# Fitting a minibinder to a PAS domain

Let's begin with the surface our binder covers. The target is a PAS domain-containing protein from Longimicrobium, and the patch is built mostly from loops and helices, with a little strand. Acidic side chains lie there among threonines, valines and other uncharged residues.

Here is the target sequence: MTDTLAPAHFLNARLDAAFGDPADPMALLDARAAEFLAGQQSIVWECDAATFVFSHVSQSAKEILGYPASRWTDEPTFWADVVLHDDDREASVTFCVAETQCDRDHDFEYRARAIDGRIVRLRDYVRVIPATGDAPKRLRGIMLVID

And here is our starting design, a helical minibinder of 83 residues: SKEKIKRQAKKEILRKLKKEVSEEELELLYEIVDGFVDGNKSAKNAAINKLHDVYMKRIGKPEAFQKLLRKALRIIWRIVKEN

Every structure and verdict here is computed, and none has been checked by experiment. We compare each variant with the parent sequence, meaning the best design so far, and all changes are in the binder.

## 1. P62S

We start with the P62S variant, and the predicted verdict is an impaired binder. In the parent sequence, P62 sits in the binder's fourth helix and rests against target Q101. With serine, the binder cannot be placed reliably, so we have no new contacts to inspect. Proline's rigid, nonpolar ring may provide a fit that a small polar side chain lacks. We keep proline.

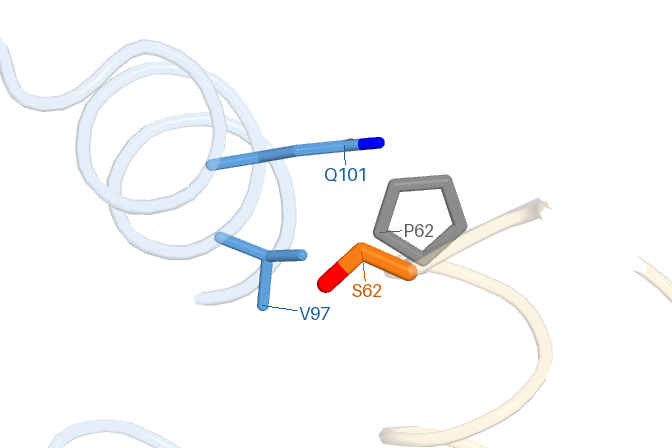
P62S is shown near target V97 and Q101, with the old side chain in gray, the new one in orange and target residues in blue. Throughout, dashed lines are the polar contacts of just the one model drawn; the description keeps to bonds found in a majority of the models.

## 2. K67F

Now we evaluate K67F, which is predicted to bind about as strongly as the parent sequence. Binder K67, also in the fourth helix, forms a salt bridge with target E90. Phenylalanine only grazes that glutamate, and binder E63 loses its contact with target T94. The bridge apparently contributes little, as often happens with charge pairs exposed to water. The parent sequence stays.

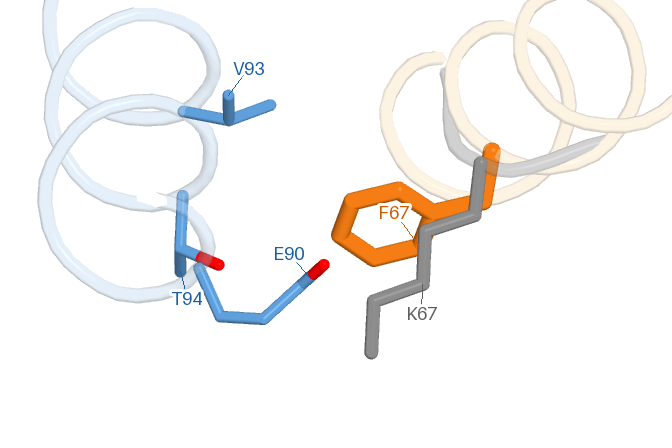
K67F is shown with target E90, V93 and T94.

## 3. K67R

Versus the parent sequence, K67R is expected to bind about equally well. Arginine preserves the positive charge, yet it drops the bridge to target E90 and finds no lasting partner. Two quite different replacements now suggest that this position is tolerant. We continue with lysine.

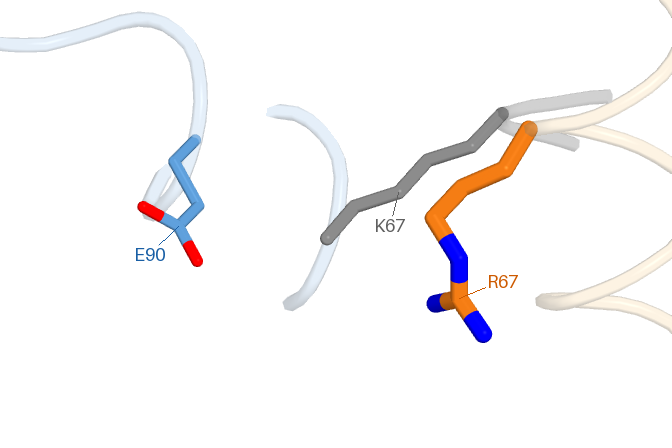
K67R appears alongside target E90.

## 4. R70I

For the R70I variant, the computed verdict is a severely impaired binder. Binder R70 lies in the fourth helix against target T77, and with isoleucine no dependable binding arrangement emerges. A short, branched hydrocarbon may be a poor substitute for arginine's reach and charge near an acidic surface. Arginine stays.

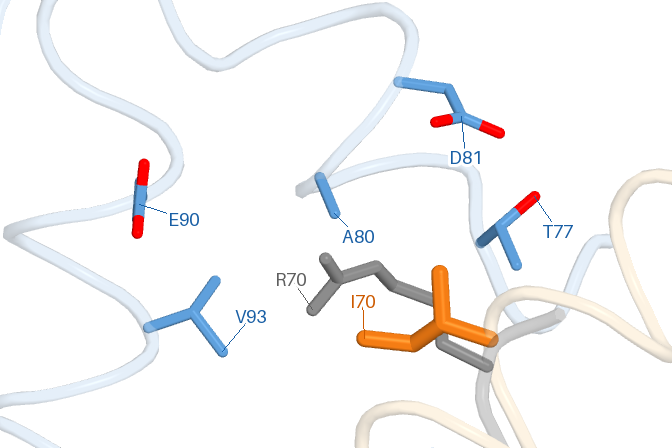
R70I is shown among target T77, A80, D81, E90 and V93.

## 5. F36Y and K44M

We evaluate F36Y together with K44M, and this binder is predicted to bind far more strongly than the parent sequence. In the binder's second helix, F36 lies against target P76, whereas tyrosine only brushes P76 and D74. In the third helix, neither lysine nor methionine at position 44 holds a steady contact with the target.

Elsewhere, binder L73 takes over from I48 against target T51, and binder K67 loses its bridge to target E90. These contacts don't readily explain so large a gain, and we cannot credit either change alone. Both go into the new parent sequence.

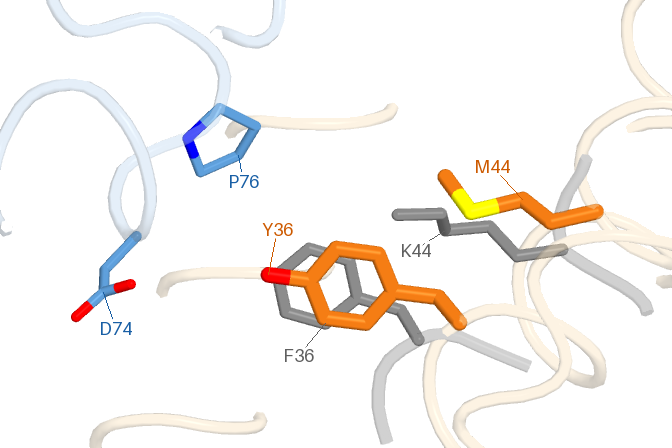
F36Y and K44M are shown with target D74 and P76.

## 6. E63N and R70E

Against that parent sequence, E63N with R70E is predicted to bind far worse. Both positions lie in the fourth helix. Beforehand, binder E63 touches target T94, while binder R70 lies along target T77 and A80 and forms a salt bridge with D81. The variant has no trustworthy placement. Putting glutamate near that aspartate plausibly turns attraction into repulsion, although the asparagine could also contribute. We take neither change.

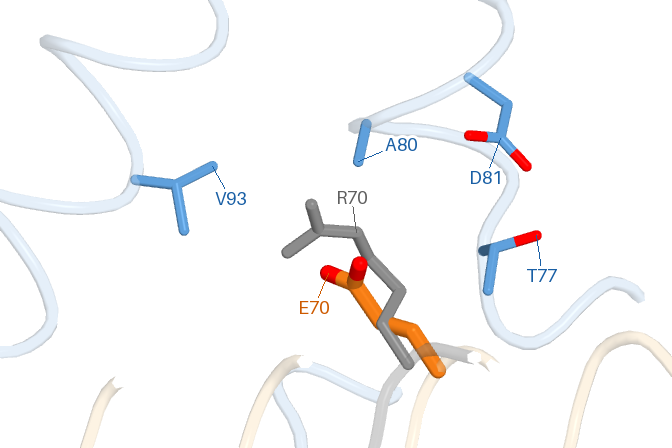
R70E is shown with target T77, A80, D81 and V93.

## 7. E63D and R74E

Next comes the variant with E63D and R74E, and its predicted verdict is a greatly impaired binder. One change shortens the side chain that meets target T94. The other reverses the charge of binder R74, another fourth-helix partner for target D81. The resulting complex is too uncertain to read. Repulsion from D81 is a reasonable suspicion, but we cannot separate it from the shortening. The parent sequence stands.

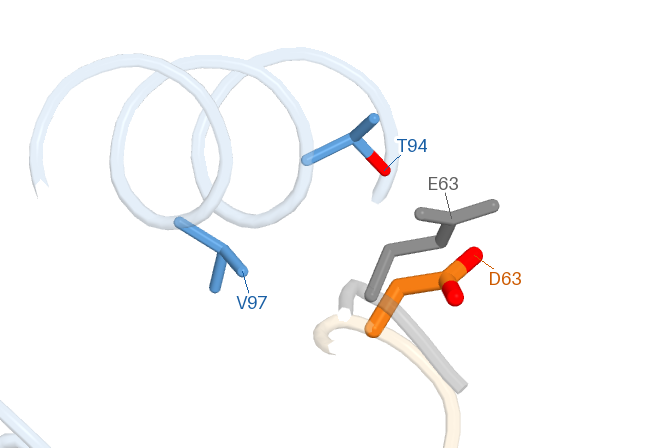
E63D appears with target T94 and V97.

## 8. W77K

When we evaluate W77K, the binder is modelled as binding more strongly than the parent sequence. The tryptophan, in the fourth helix, leans on target E75 and P76. Lysine keeps contact with E75 and adds a salt bridge to it.

Notice that the whole binder also shifts. Its K41 now meets target D74 in a salt bridge, and its M44 settles against target P76. In exchange, binder Q66 leaves target V97, and binder L69 and L73 leave target T51. The gain may come from matching this acidic loop with positive charges. We carry W77K forward.

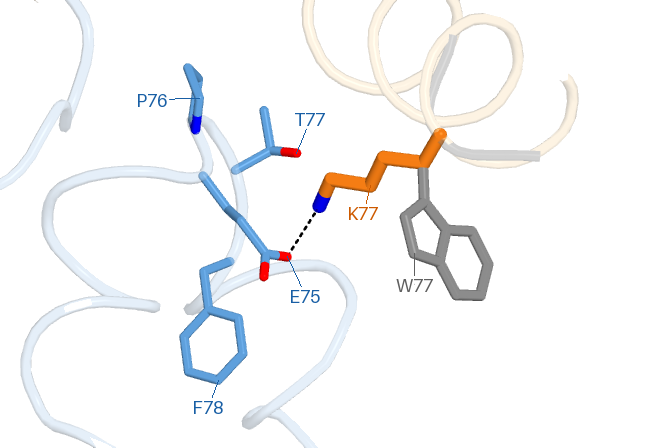
W77K is shown with target E75, P76, T77 and F78, with the old binder laid onto the new pose.

## 9. N45V and I48T

Compared with the parent sequence, N45V plus I48T is expected to bind much worse. Both sit in the third helix. Binder N45 skims target V53 and P76, and valine makes firmer contact with V53. Binder I48, however, spans target T51, V53 and P76, while threonine retains only T51.

Binder K41 gains contact with target T73, but binder E63 loses its hydrogen bond to target T94. Losing isoleucine's nonpolar coverage seems a likely cost, though the pair leaves that unresolved. Neither change is kept.

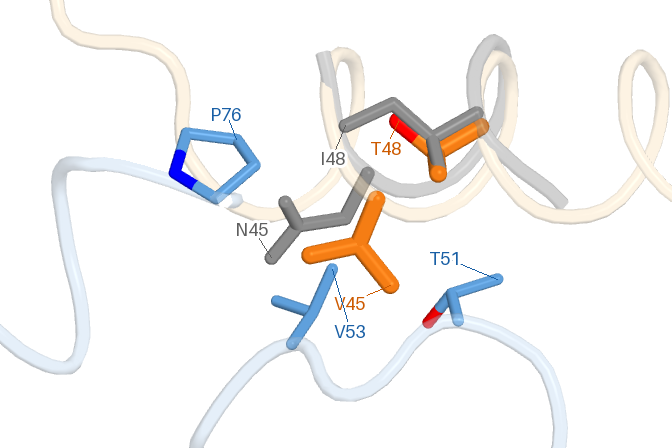
I48T and N45V are shown with target T51, V53 and P76.

## 10. K41I and R74K

The variant combining K41I and R74K receives a computed verdict of impaired binding. At position 41, in the third helix, isoleucine still touches target D74 but cannot form a salt bridge. At binder position 74, lysine still touches target D81 but loses the bridge despite its positive charge. Binder R70 picks up a bridge to D81 while leaving target A80, which apparently does not make up the difference. Either change could be responsible, and we keep neither.

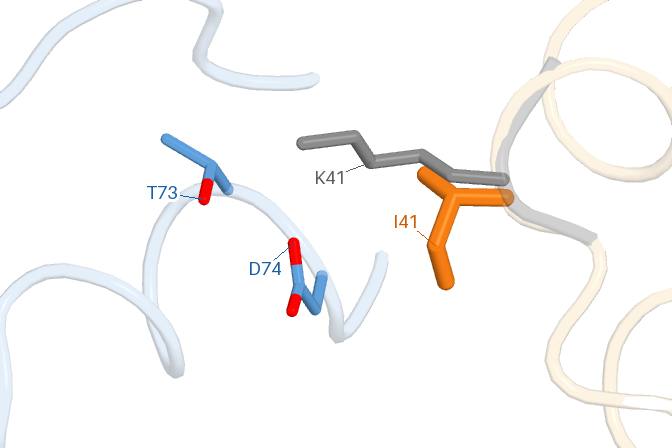
K41I appears beside target T73 and D74.

## 11. N49K

We evaluate N49K and find predicted binding about as strong as that of the parent sequence. Binder N49, in the third helix, lightly touches target D48 and T51, and lysine forms a salt bridge with D48. Meanwhile, binder E63 loses both its hydrogen bond to target T94 and its proximity to the like-charged target E90. Gains and losses may cancel, or the new bridge may be worth little. Asparagine stays.

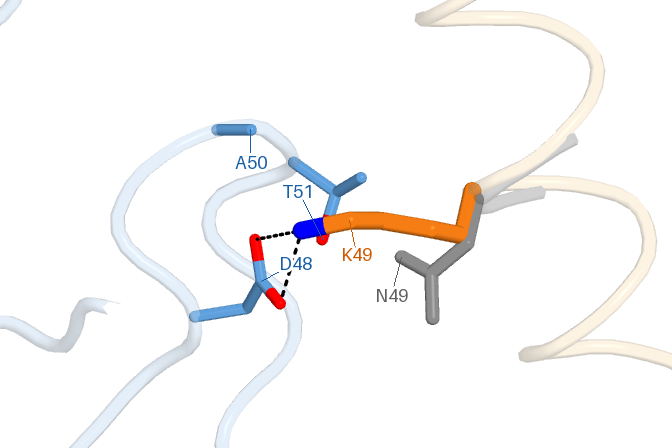
N49K is shown with target D48, A50 and T51.

## 12. K41E and R74Y

Versus the parent sequence, K41E with R74Y is predicted to bind far worse. Glutamate at binder position 41 still touches target D74, but now brings a negative charge up to another. Tyrosine at binder position 74 gives up the bridge to target D81 and has no stable target contact. Binder R70 again bridges to D81, close to the positive target R89. Lost attraction and added repulsion probably both matter, in shares we cannot assign. We leave both changes behind.

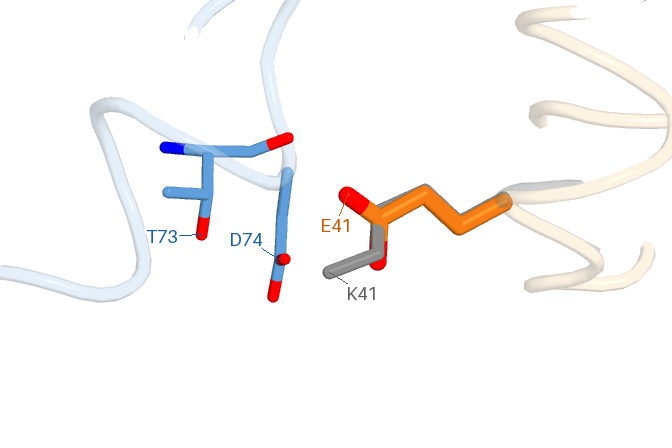
K41E is shown near target T73 and D74.

## 13. H52A

For the H52A variant, the predicted verdict is a severely impaired binder. Binder H52, in the third helix, nestles against target loop residues A50 and T51. Alanine hardly reaches T51, and binder K77 also loses its packing against target E75. Since this change comes alone, we can infer that the histidine ring supplies important contact. We retain it.

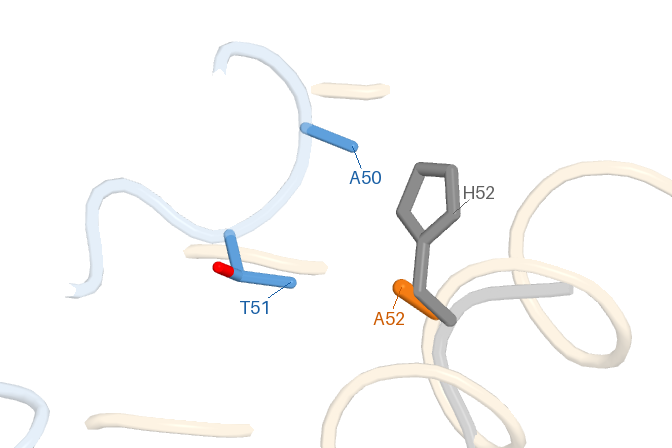
H52A appears with target A50 and T51.

## 14. H52I

Now we evaluate H52I, which is expected to bind far more weakly than the parent sequence. Isoleucine offers more bulk than alanine to target A50 and T51, yet the binder finds no convincing position. So nonpolar bulk seems insufficient, and histidine's flat shape or polarity may be what suits this loop. The parent sequence is unchanged.

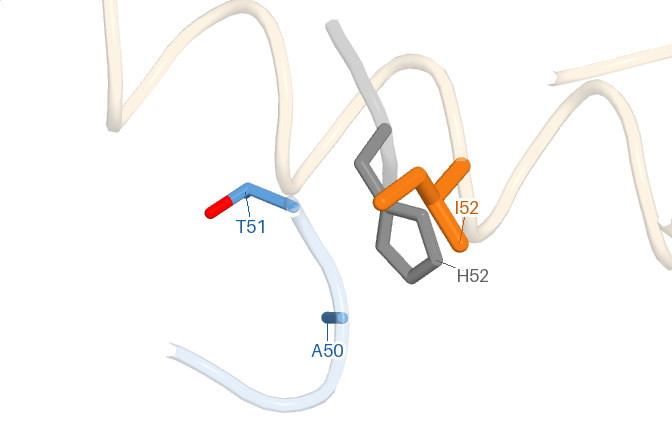
H52I is shown beside target A50 and T51.

## 15. H52L and R70I

Set against the parent sequence, H52L with R70I is computed to bind much worse. This replaces both the ring on target A50 and T51 and the arginine along target T77, A80 and D81. No reliable complex remains to examine. R70I was damaging by itself in an earlier parent sequence, so we learn little about leucine here. Neither change goes forward.

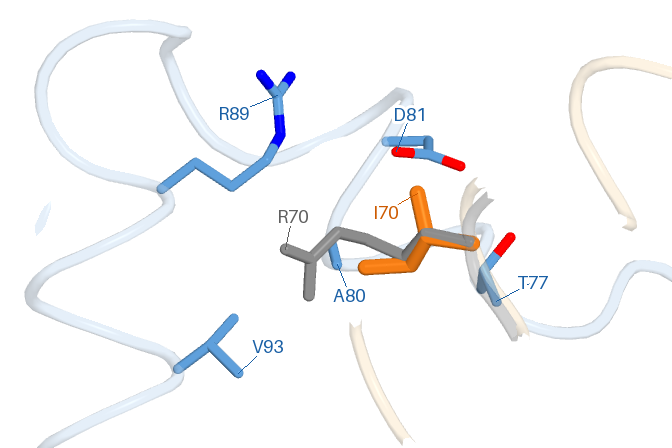
R70I is shown with target T77, A80, D81, R89 and V93, with the variant laid onto the earlier design's pose.

## 16. L73M

We turn to the L73M variant, where the predicted verdict is an improved binder. In the fourth helix, leucine and methionine both lie against target P76 and T77. Binder K77 loses its packing against target E75 but keeps the salt bridge. The contacts alone don't explain the gain, though flexible, unbranched methionine may fit the loop more comfortably. We keep L73M.

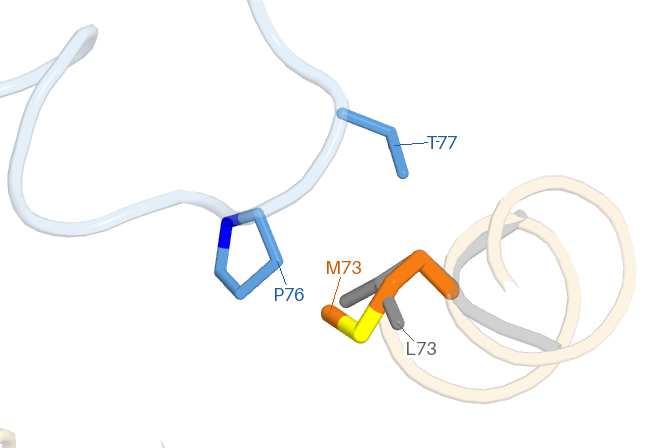
L73M is shown with target P76 and T77.

## What this target asks of a binder

Our best design carries F36Y, K44M, L73M and W77K. It is predicted to bind far better than the start, and its interface is modelled with confidence.

Here is its sequence: SKEKIKRQAKKEILRKLKKEVSEEELELLYEIVDGYVDGNKSAMNAAINKLHDVYMKRIGKPEAFQKLLRKAMRIIKRIVKEN

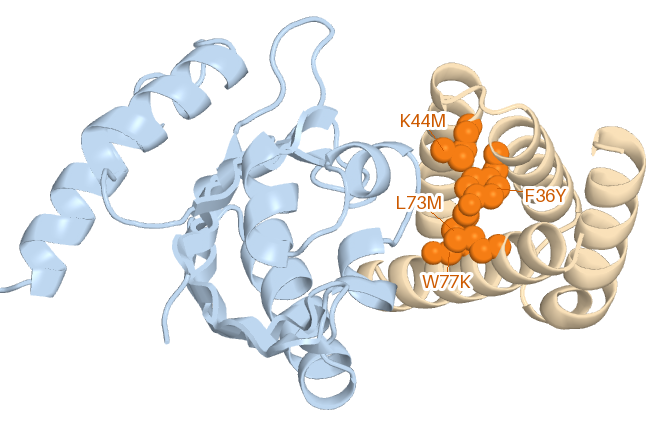
The whole final complex shows the target in pale blue and the binder in pale orange, with side chains that differ from the start as orange spheres.

So what should you take away? The predictions favor an interface carried by the binder's third and fourth helices, with positive side chains facing particular acids. Binder K41 pairs with target D74, binder K77 with target E75, and binder R70 and R74 both meet target D81. Salt bridges are not all equally useful, however: losing one to target E90 or adding one to target D48 leaves predicted binding about the same.

Around those charges, the predictions favor side chains that fit the loops closely. That means histidine at 52 against target A50 and T51, methionine at 73 against target P76 and T77, and probably isoleucine at 48 across target T51, V53 and P76. Proline at 62 is preferred to serine beside target Q101, while binder Y36 and M44 are supported only as a pair.

Finally, the predictions argue against replacing binder H52 or R70 with the aliphatic residues tried here. With less certainty, because those changes come in pairs, they also argue against a small polar residue at 48 and against acids at 41, 70 or 74, where the target already presents a negative charge.